Nanobody variants against a Brevibacillus glutaredoxin domain-containing protein

The target is a glutaredoxin domain-containing protein from Brevibacillus, or possibly one domain of it: MAQTVIIYTQKTCGPCQEEKMWLSQQNVAFEDRDIRENDAYFQEAIGLGASMTPVTLIEKDSGDRIVIHGFDKEQLKKRWIFPDPTLFSYTST

The starting nanobody, numbered sequentially like the target and not by an antibody scheme, is: QLQLVESGGGLVQAGGSMRLSCAASRNVAFDWVGWHRQAPGKQRELVAKIDQGIPDYADSVKGRFTISRDNTKNTVYLQMNSLKVEDTAVYYCAALYASTYRFYWGQGTQVTVSS

Modelled complex:
């Protein structure tokens, strides 16, 4: 199942760097959107309800969106590795 | 525990002036402070910021609005001159704390510009 992963970040954000490193180690492609360098990205993050960075947006081909606040490996694994509930568990390699 | 409180909003005639204040509840070293606004039926937009001491403004307010900061009072100001009806919005103060990744927001103050 194809998914798009977007991370809203800041340069000074340690948890942001940790999440990017972890996702890279999992071979997850993502787009980094620095909210300090682009005011439009800041507005996008606010629109997602952000009060901190990182904020991870997972966009599925269906148009469904999942928003994860903070670096939360458990939520990232649940929402990214195991697709929506219509698929049965443990399909990962 | 850290709070931002906006004040200074209200009703003003077009062409008039108004100064908004944003007081922080603690003396902290914010490296980014700014003002956003949200007009009825529109998305919240950045109006003015000071990023690492460098001010910047939305094109729609350049030459009319001035952001400033008084660190001795933990307060950020927005001086708004030559106000227009389209400046009517709720104005929000925002800040980023230098050693964290958190955004802090005030509750907003209403500015209404009548023609």
């Amino acid at each position: 199942m194809a998914q798009t992963v977007i991370i809203y970040t800041q340069k000074t954000c340690g948890p942001c760097q940790e999440e990017k490193m972890w996702l890279s180690q999992q071979n997850v492609a993502f787009e980094d959107r620095d909210i300090r360098e682009n005011d439009a990205y800041f507005q996008e993050a606010i629109g997602l309800g952000a009060s901190m960075t990182p904020v991870t947006l997972i966009e599925k081909d269906s148009g469904d969106r999942i928003v994860i606040h903070g670096f939360d490996k458990e939520q990232l694994k649940k929402r990214w590795i195991f697709p929506d509930p219509t698929l049965f568990s443990y399909t990962s390699t | 525990q850290l709070q931002l409180v906006e004040s200074g909003g209200g009703l003003v005639q077009a062409g008039g002036s108004m100064r908004l204040s944003c007081a922080a509840s603690r003396n902290v070293a914010f490296d980014w402070v700014g003002w956003h606004r949200q007009a009825p039926g529109k998305q919240r937009e950045l109006v003015a910021k000071i990023d690492q001491g460098i001010p910047d403004y939305a094109d729609s307010v350049k030459g009319r609005f001035t952001i400033s900061r008084d660190n001795t009072k933990n307060t950020v100001y927005l001086q708004m001159n030559s106000l227009k009806v389209e400046d009517t919005a709720v104005y929000y103060c925002a800040a980023l704390y230098a050693s964290t990744y958190r955004f802090y927001w005030g509750q907003g103050t209403q500015v209404t510009v009548s023609s």

Every structure and every effect on binding described here comes from computation, not from an experiment.

Trial 1 makes the replacements K49N and L96Q in the starting nanobody, which is the first parent sequence. K49 in CDR2 forms a salt bridge with target D39, and L96 in CDR3 rests against target R36. Computed binding goes down sharply, and neither replacement is kept. The variant cannot be placed reliably on the target, so its contacts are unknown. Asparagine removes a positive charge and glutamine makes a nonpolar contact polar, and either could contribute.

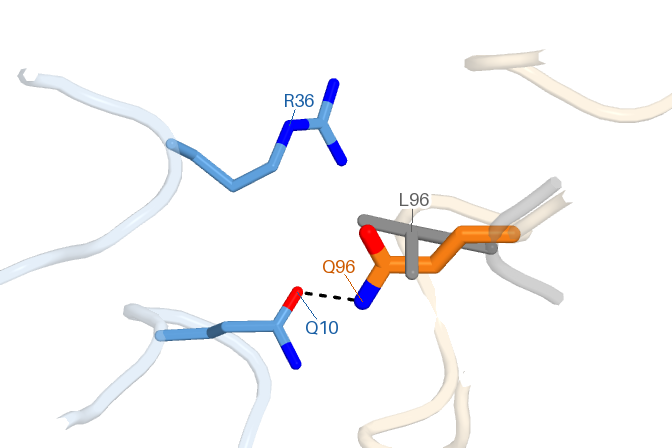
L96Q near target Q10 and R36, with the old side chain in gray, the new one in orange and target residues in blue. Here and below, any dashes link polar atoms that lie close in one sampled model; the discussion ignores those that don't recur across predictions.

Trial 2 combines D51Y and L96E. Both original residues meet target R36, D51 in CDR2 through a salt bridge and L96 through packing. The variant scores about level with the parent sequence, which stays in place. Y51 now lies against the arginine, while E96 forms a salt bridge with it and a hydrogen bond to target Q10. Binder D31 loses its own bridge to R36, and binder Y101 its backbone hydrogen bond to Q10. Positions 51 and 96 appear to trade roles, leaving R36 with both an acid and a packing partner.

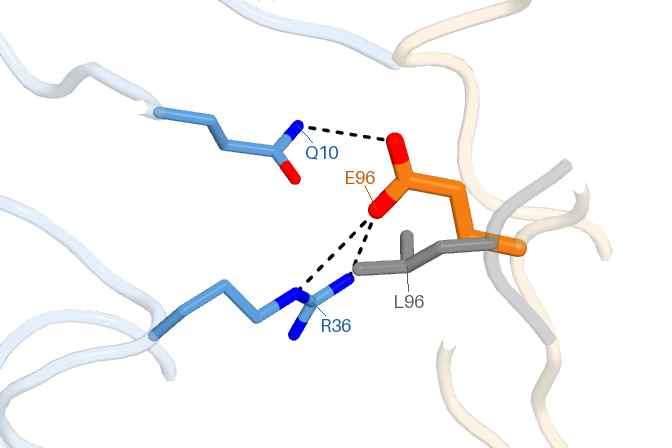
L96E with target Q10 and R36.

Trial 3 pairs K49Y with F103R. K49 is the partner of target D39. F103 in CDR3 sits among target I35, F42, A50, S51, M52 and T53, and its backbone hydrogen bonds to that of S51. The result is a much poorer predicted binder, with no dependable bound structure. Putting a charged arginine into a largely nonpolar pocket is a plausible cause, although the loss of the lysine cannot be separated from it.

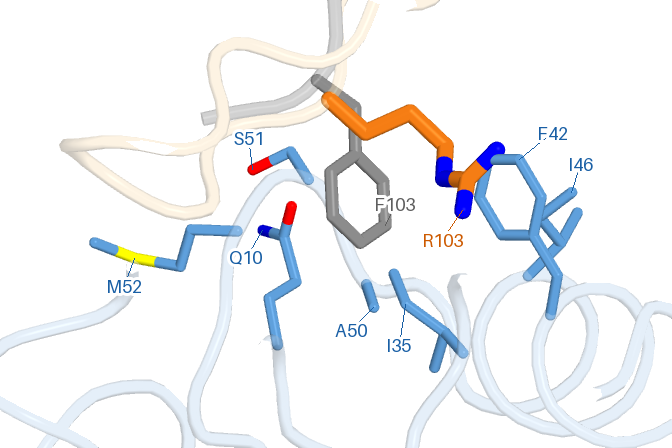
F103R laid onto the parent sequence's pose, among target I35, F42, I46 and M52.

Trial 4 introduces Q52L in CDR2 and Y97D in CDR3. Binder Q52 only grazes target R36, and Y97 has no lasting contact with the target. Computed binding goes up, and this variant becomes the parent sequence. Neither new residue holds a steady contact, but binder L96 now reaches target I35, and the salt bridge from binder D31 to R36 disappears. The contacts do not clearly explain the gain, which may come from a small shift in the loops.

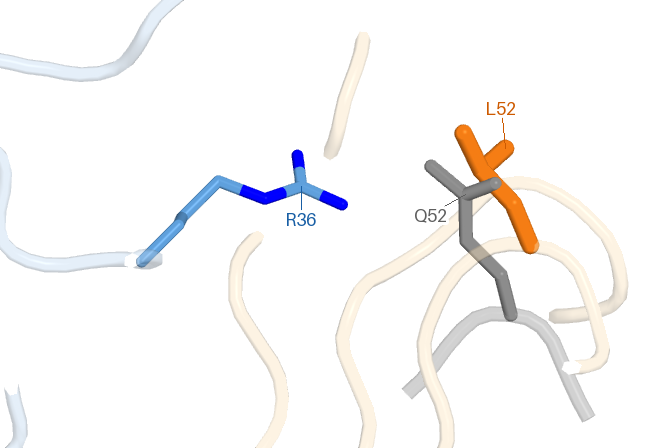
Q52L with target R36.

Trial 5 tests D31N and Y101E. D31 in CDR1 now only brushes target R36. Y101 in CDR3 lies against target C13 and P15, and its backbone makes hydrogen bonds to target Q10 and to the backbone of T53. The pair is predicted to impair binding severely and is dropped. No trustworthy placement emerges. Since D31 has so little contact, suspicion falls on exchanging an aromatic ring for a carboxylate beside nonpolar cysteine and proline.

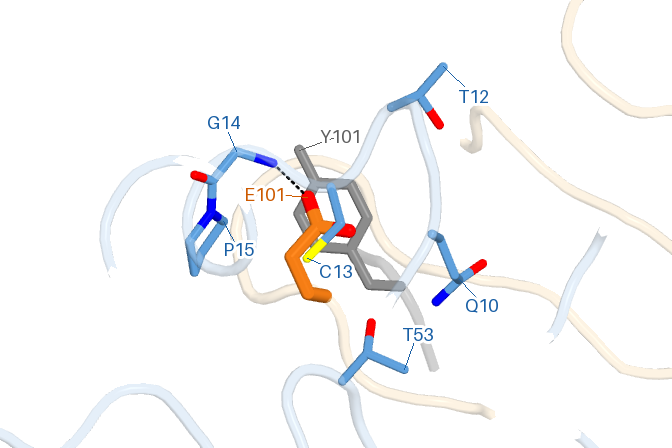
Y101E with target Q10, C13, P15 and T53.

Trial 6 makes two CDR3 replacements, L96R and F103P. L96 at this point touches target Q10, I35, R36 and F42, while F103 fills the adjoining pocket and bonds to the backbone of target S51. The variant scores far below the parent sequence, and its binding mode is unresolved. Both changes look unfavorable: arginine would bring a positive charge up to R36, and proline lacks both the aromatic ring and a backbone NH for hydrogen bonding.

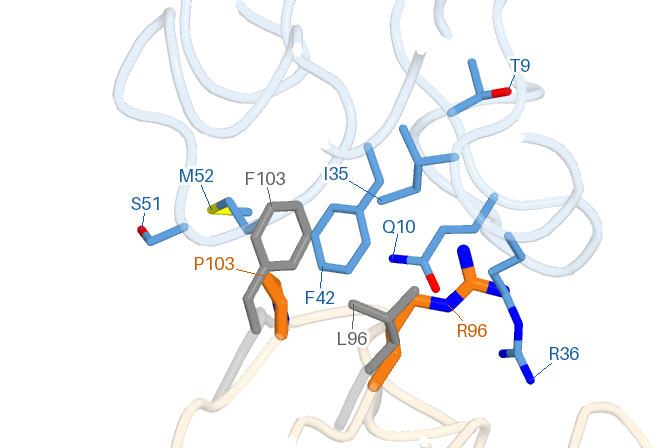
F103P and L96R laid onto the parent sequence's pose, near target I35, R36, F42 and S51.

Trial 7 brings in A29D and A98D. A29 in CDR1 makes no consistent contact, and A98 in CDR3 skims target T12 and R36. This is a better predicted binder, and both replacements are carried forward. D29 still has no steady partner, and D98 is only marginally in touch with R36. Binder L96 loses its contact with target I35, and binder Y101 its hydrogen bond to target Q10. Extra negative charge near R36 may help, but no new salt bridge appears to account for the gain.

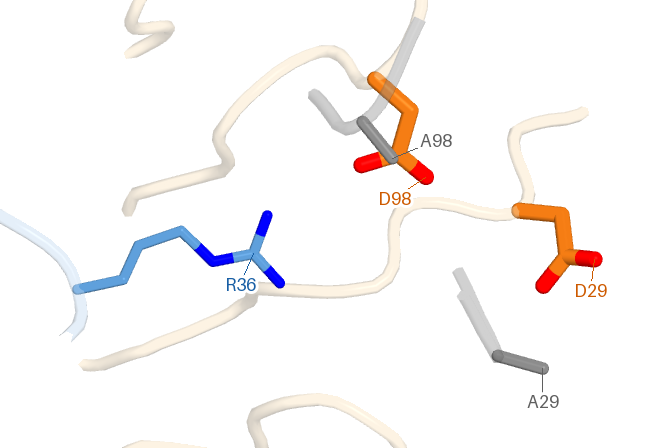
A98D and A29D with target R36.

Trial 8 joins L52M to Y101F. Binder L52 has a glancing contact with target R36, while Y101 covers target C13 and P15 and pairs with the backbone of T53. The variant scores above the parent sequence and takes its place. Binder M52 remains at the fringe of R36. F101 keeps the tyrosine's contacts and adds packing against target T12. A ring without the hydroxyl may settle better on this patch, though the methionine could share the credit.

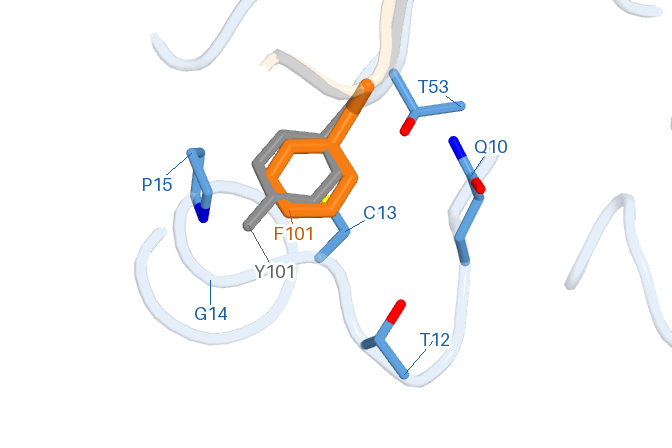
Y101F with target T12, C13, P15 and T53.

Trial 9 applies M52Q and F101Y, returning both binder positions to their starting residues. The methionine lightly touches target R36, and F101 rests on target T12, C13 and P15. Computed binding goes down steeply, so the parent sequence keeps M52 and F101. Y101 recovers the backbone hydrogen bond to target Q10 but gives up the packing on T12, and Q52 only grazes R36. The direction agrees with trials 4 and 8, suggesting a preference for less polar residues at one or both positions, but these small contact changes do not explain so large a drop.

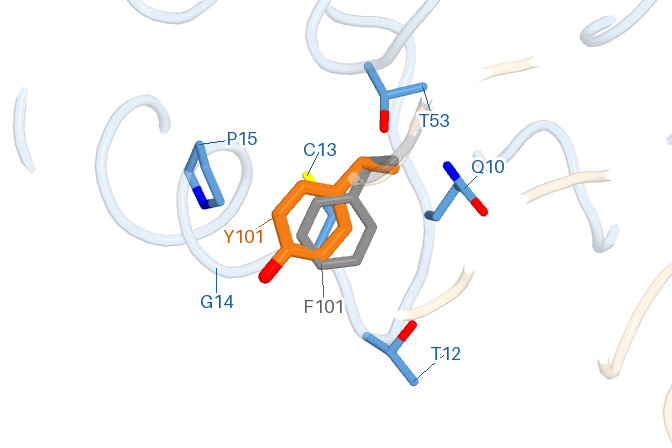
F101Y with target Q10, T12, C13 and P15.

Trial 10 uses K49W and F101T, altering the lysine paired with target D39 and the ring that covers target T12, C13 and P15. The variant is a far poorer predicted binder, and no reliable complex is obtained. A short, branched threonine probably cannot cover the same surface as phenylalanine, and tryptophan puts bulk where a complementary charge sits in the parent sequence. Their shares in the loss are unknown.

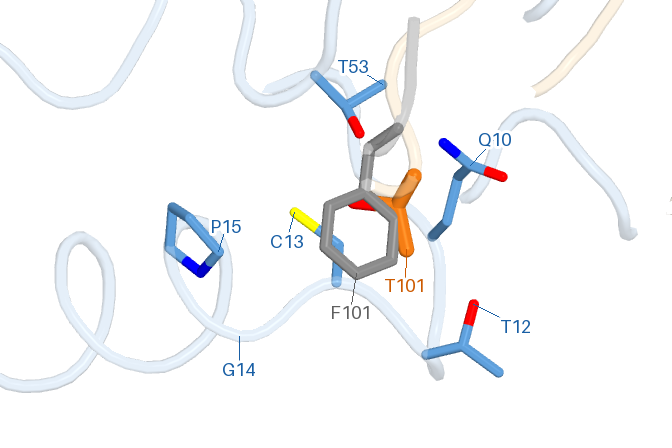
F101T with target T12, C13, P15 and T53.

Trial 11 changes two CDR3 rings through F101E and F103I. F101 lies on the patch around target C13, and F103 occupies the pocket bordered by target I35, F42 and M52. The variant scores far below the parent sequence, with a position too uncertain to read contacts from. As in trial 5, glutamate at 101 accompanies a large loss. Isoleucine keeps 103 hydrophobic, but its smaller, branched shape may fit less well than a flat ring.

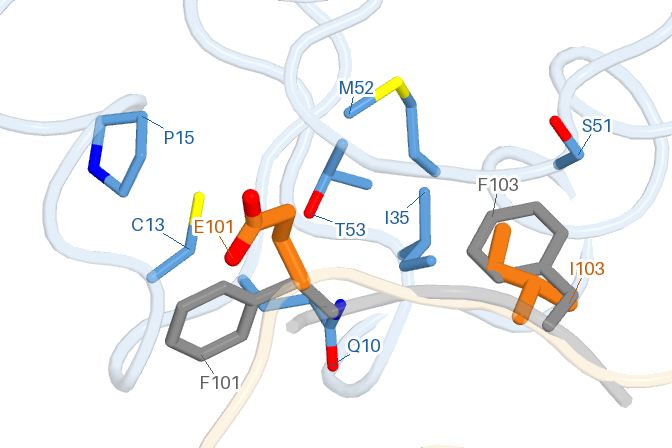
F103I and F101E with target C13, P15, I35 and M52.

Trial 12 combines D51F and F103Y. Binder D51 forms a salt bridge with target R36, and F103 sits in its pocket beside target F42. These replacements are predicted to impair binding greatly, and they leave no well-defined bound arrangement. The pocket may have no room or partner for a hydroxyl. However, D51F also takes an acid away from R36 without the substitute that E96 supplies in trial 2, so the tyrosine cannot be blamed alone.

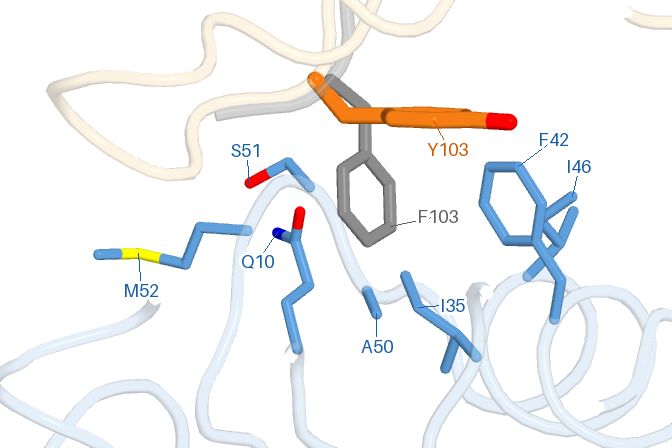
F103Y laid onto the parent sequence's pose, among target I35, F42, I46 and A50.

Trial 13 makes D51Q and F101A, at the acid paired with target R36 and the ring lying over target T12, C13 and P15. Computed binding goes down, though less than in trial 12, and the parent sequence stands. Q51 hydrogen bonds to the backbone of R36 in place of the salt bridge. A101 packs only against C13, but its backbone keeps the bond to target T53 and adds one to Q10. Binder L96 and D98 gain backbone hydrogen bonds to R36 and T12 respectively, while binder W32 loses its packing on R36. The added hydrogen bonds apparently do not repay the lost charge pairing and nonpolar contact.

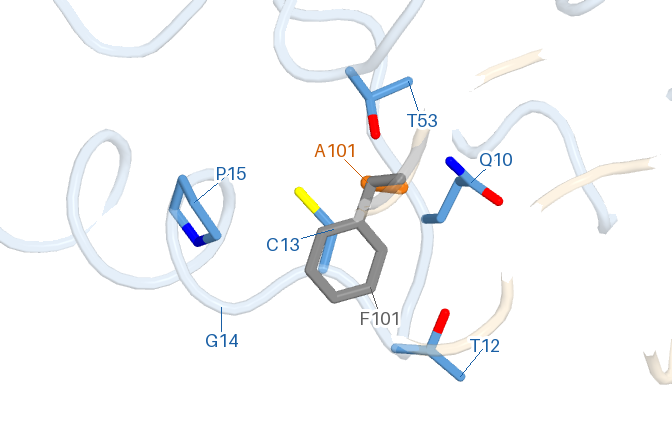
F101A with target Q10, C13, P15 and T53.

Trial 14 puts F101T together with F103Y, again changing the ring on target C13 and P15 and the ring beside target I35 and F42. The outcome is a much poorer predicted binder whose contacts cannot be assigned with confidence. Both replacements have appeared with CDR2 changes, in trials 10 and 12. Here binder K49 and D51 are intact, so changing these two CDR3 residues is enough for a large predicted loss.

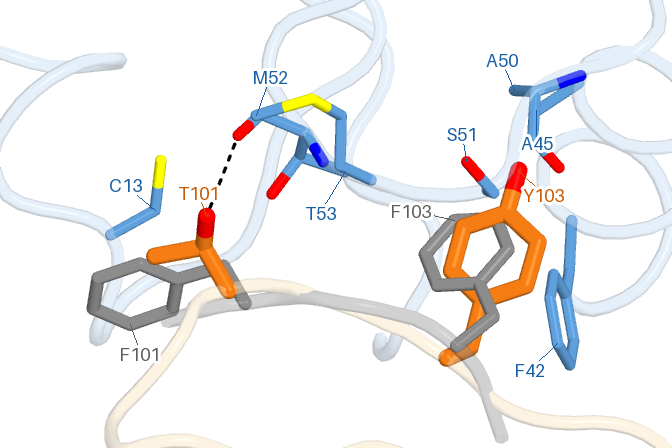
F103Y and F101T with target C13, F42, M52 and T53.

Trial 15 tests R102G and F103A. R102 in CDR3 only brushes target S51 and M52, whereas F103 packs against both and against the rest of its pocket. Computed binding goes down heavily, and the nanobody finds no convincing placement. Alanine would leave most of the pocket empty, and glycine may loosen the stretch of backbone that pairs with target S51 and T53.

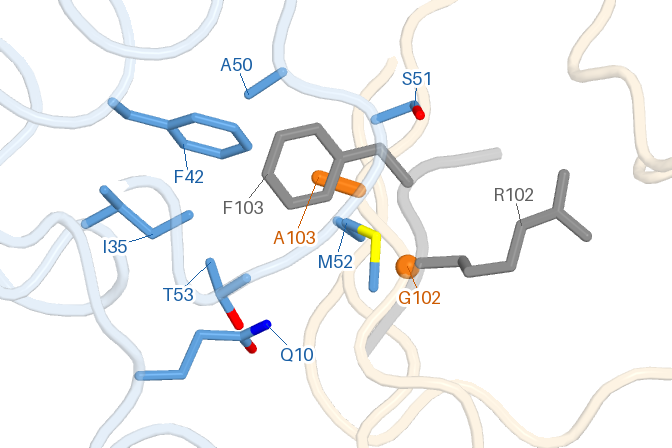
F103A and R102G with target I35, F42, S51 and M52.

Trial 16 makes K49N and D56Y in CDR2. Both original residues are near target D39, K49 as a salt bridge partner and D56 as a like charge. Computed binding is essentially unchanged, and the parent sequence is retained. Neither N49 nor Y56 keeps a steady contact, while framework residue W105 of the binder gains packing against target F42. Removing a repulsion may offset losing an attraction, or the bridge may simply be worth little. K49N is thus tolerated here, which points tentatively to L96Q in trial 1, although the surrounding sequence differs.

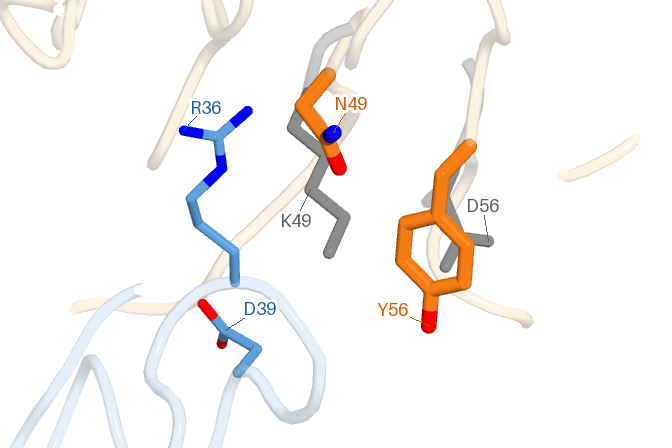
K49N and D56Y with target R36 and D39.

Trial 17 pairs D56L with L96F. D56 lies close to the like charge of target D39, and L96 leans on target R36 and F42. The variant scores far below the parent sequence and is set aside. L56 has no stable contact, while F96 touches target Q10 and I35 as well as R36 and F42. Binder H36 gains a hydrogen bond to D39, and binder R102 bonds to target S51 and packs against target M52. However, binder K49 loses its salt bridge and F103 its contact with target T53. The larger ring at 96 may push the interface out of its favored fit even as it adds contacts, though D56L is not ruled out.

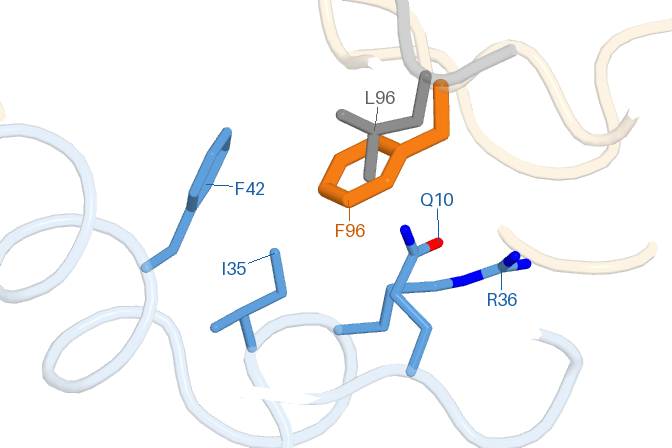
L96F with target Q10, I35, R36 and F42.

The best design overall is the one from trial 8, which differs from the start by A29D, Q52M, Y97D, A98D and Y101F. It is a far better predicted binder than the starting nanobody, and its interface is modelled with moderate confidence.

Its sequence is: QLQLVESGGGLVQAGGSMRLSCAASRNVDFDWVGWHRQAPGKQRELVAKIDMGIPDYADSVKGRFTISRDNTKNTVYLQMNSLKVEDTAVYYCAALDDSTFRFYWGQGTQVTVSS

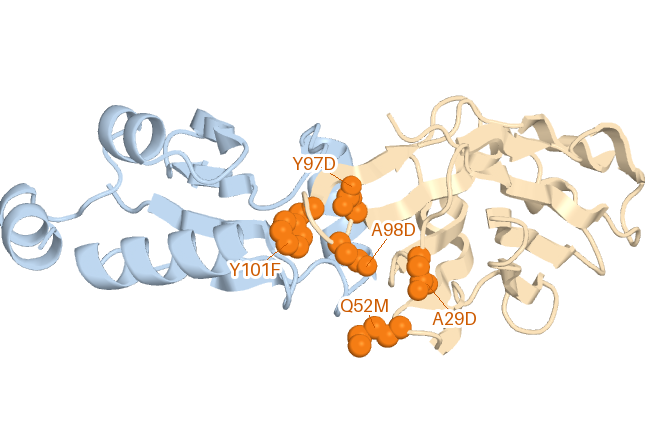
The whole final complex, with the target in pale blue, the binder in pale orange and the side chains that differ from the start as orange spheres.

The predictions favor a binder whose CDR3 presents phenylalanine at both 101 and 103, with their backbones hydrogen bonded to target T53 and S51. F103 fills the pocket formed by target I35, F42 and A50 through T53, and every variant that replaces it, even with tyrosine or isoleucine, is a far poorer predicted binder. F101 covers target T12, C13 and P15, and variants with a small, polar or acidic residue there all score lower. Because the replacements come in pairs, these preferences are inferred from recurring patterns.

Around target R36, the predictions favor an acid together with nonpolar packing, supplied in the best design by binder D51, W32 and L96. The acid can move to 96 when tyrosine takes 51, but variants with glutamine, arginine or phenylalanine at 96 score far lower. Binder framework residues H36, L46 and W105 complete the surface against target F42, D39 and I46 respectively. Binder K49 pairs with D39, although K49N is tolerated alongside D56Y.

At the binder's periphery, leucine or methionine at 52 and aspartates at 29, 97 and 98 accompany predicted gains that their own contacts do not explain. On the computed evidence, the changes to avoid are disturbing either phenylalanine, leaving target R36 without an acidic partner, and adding bulk or positive charge at binder position 96.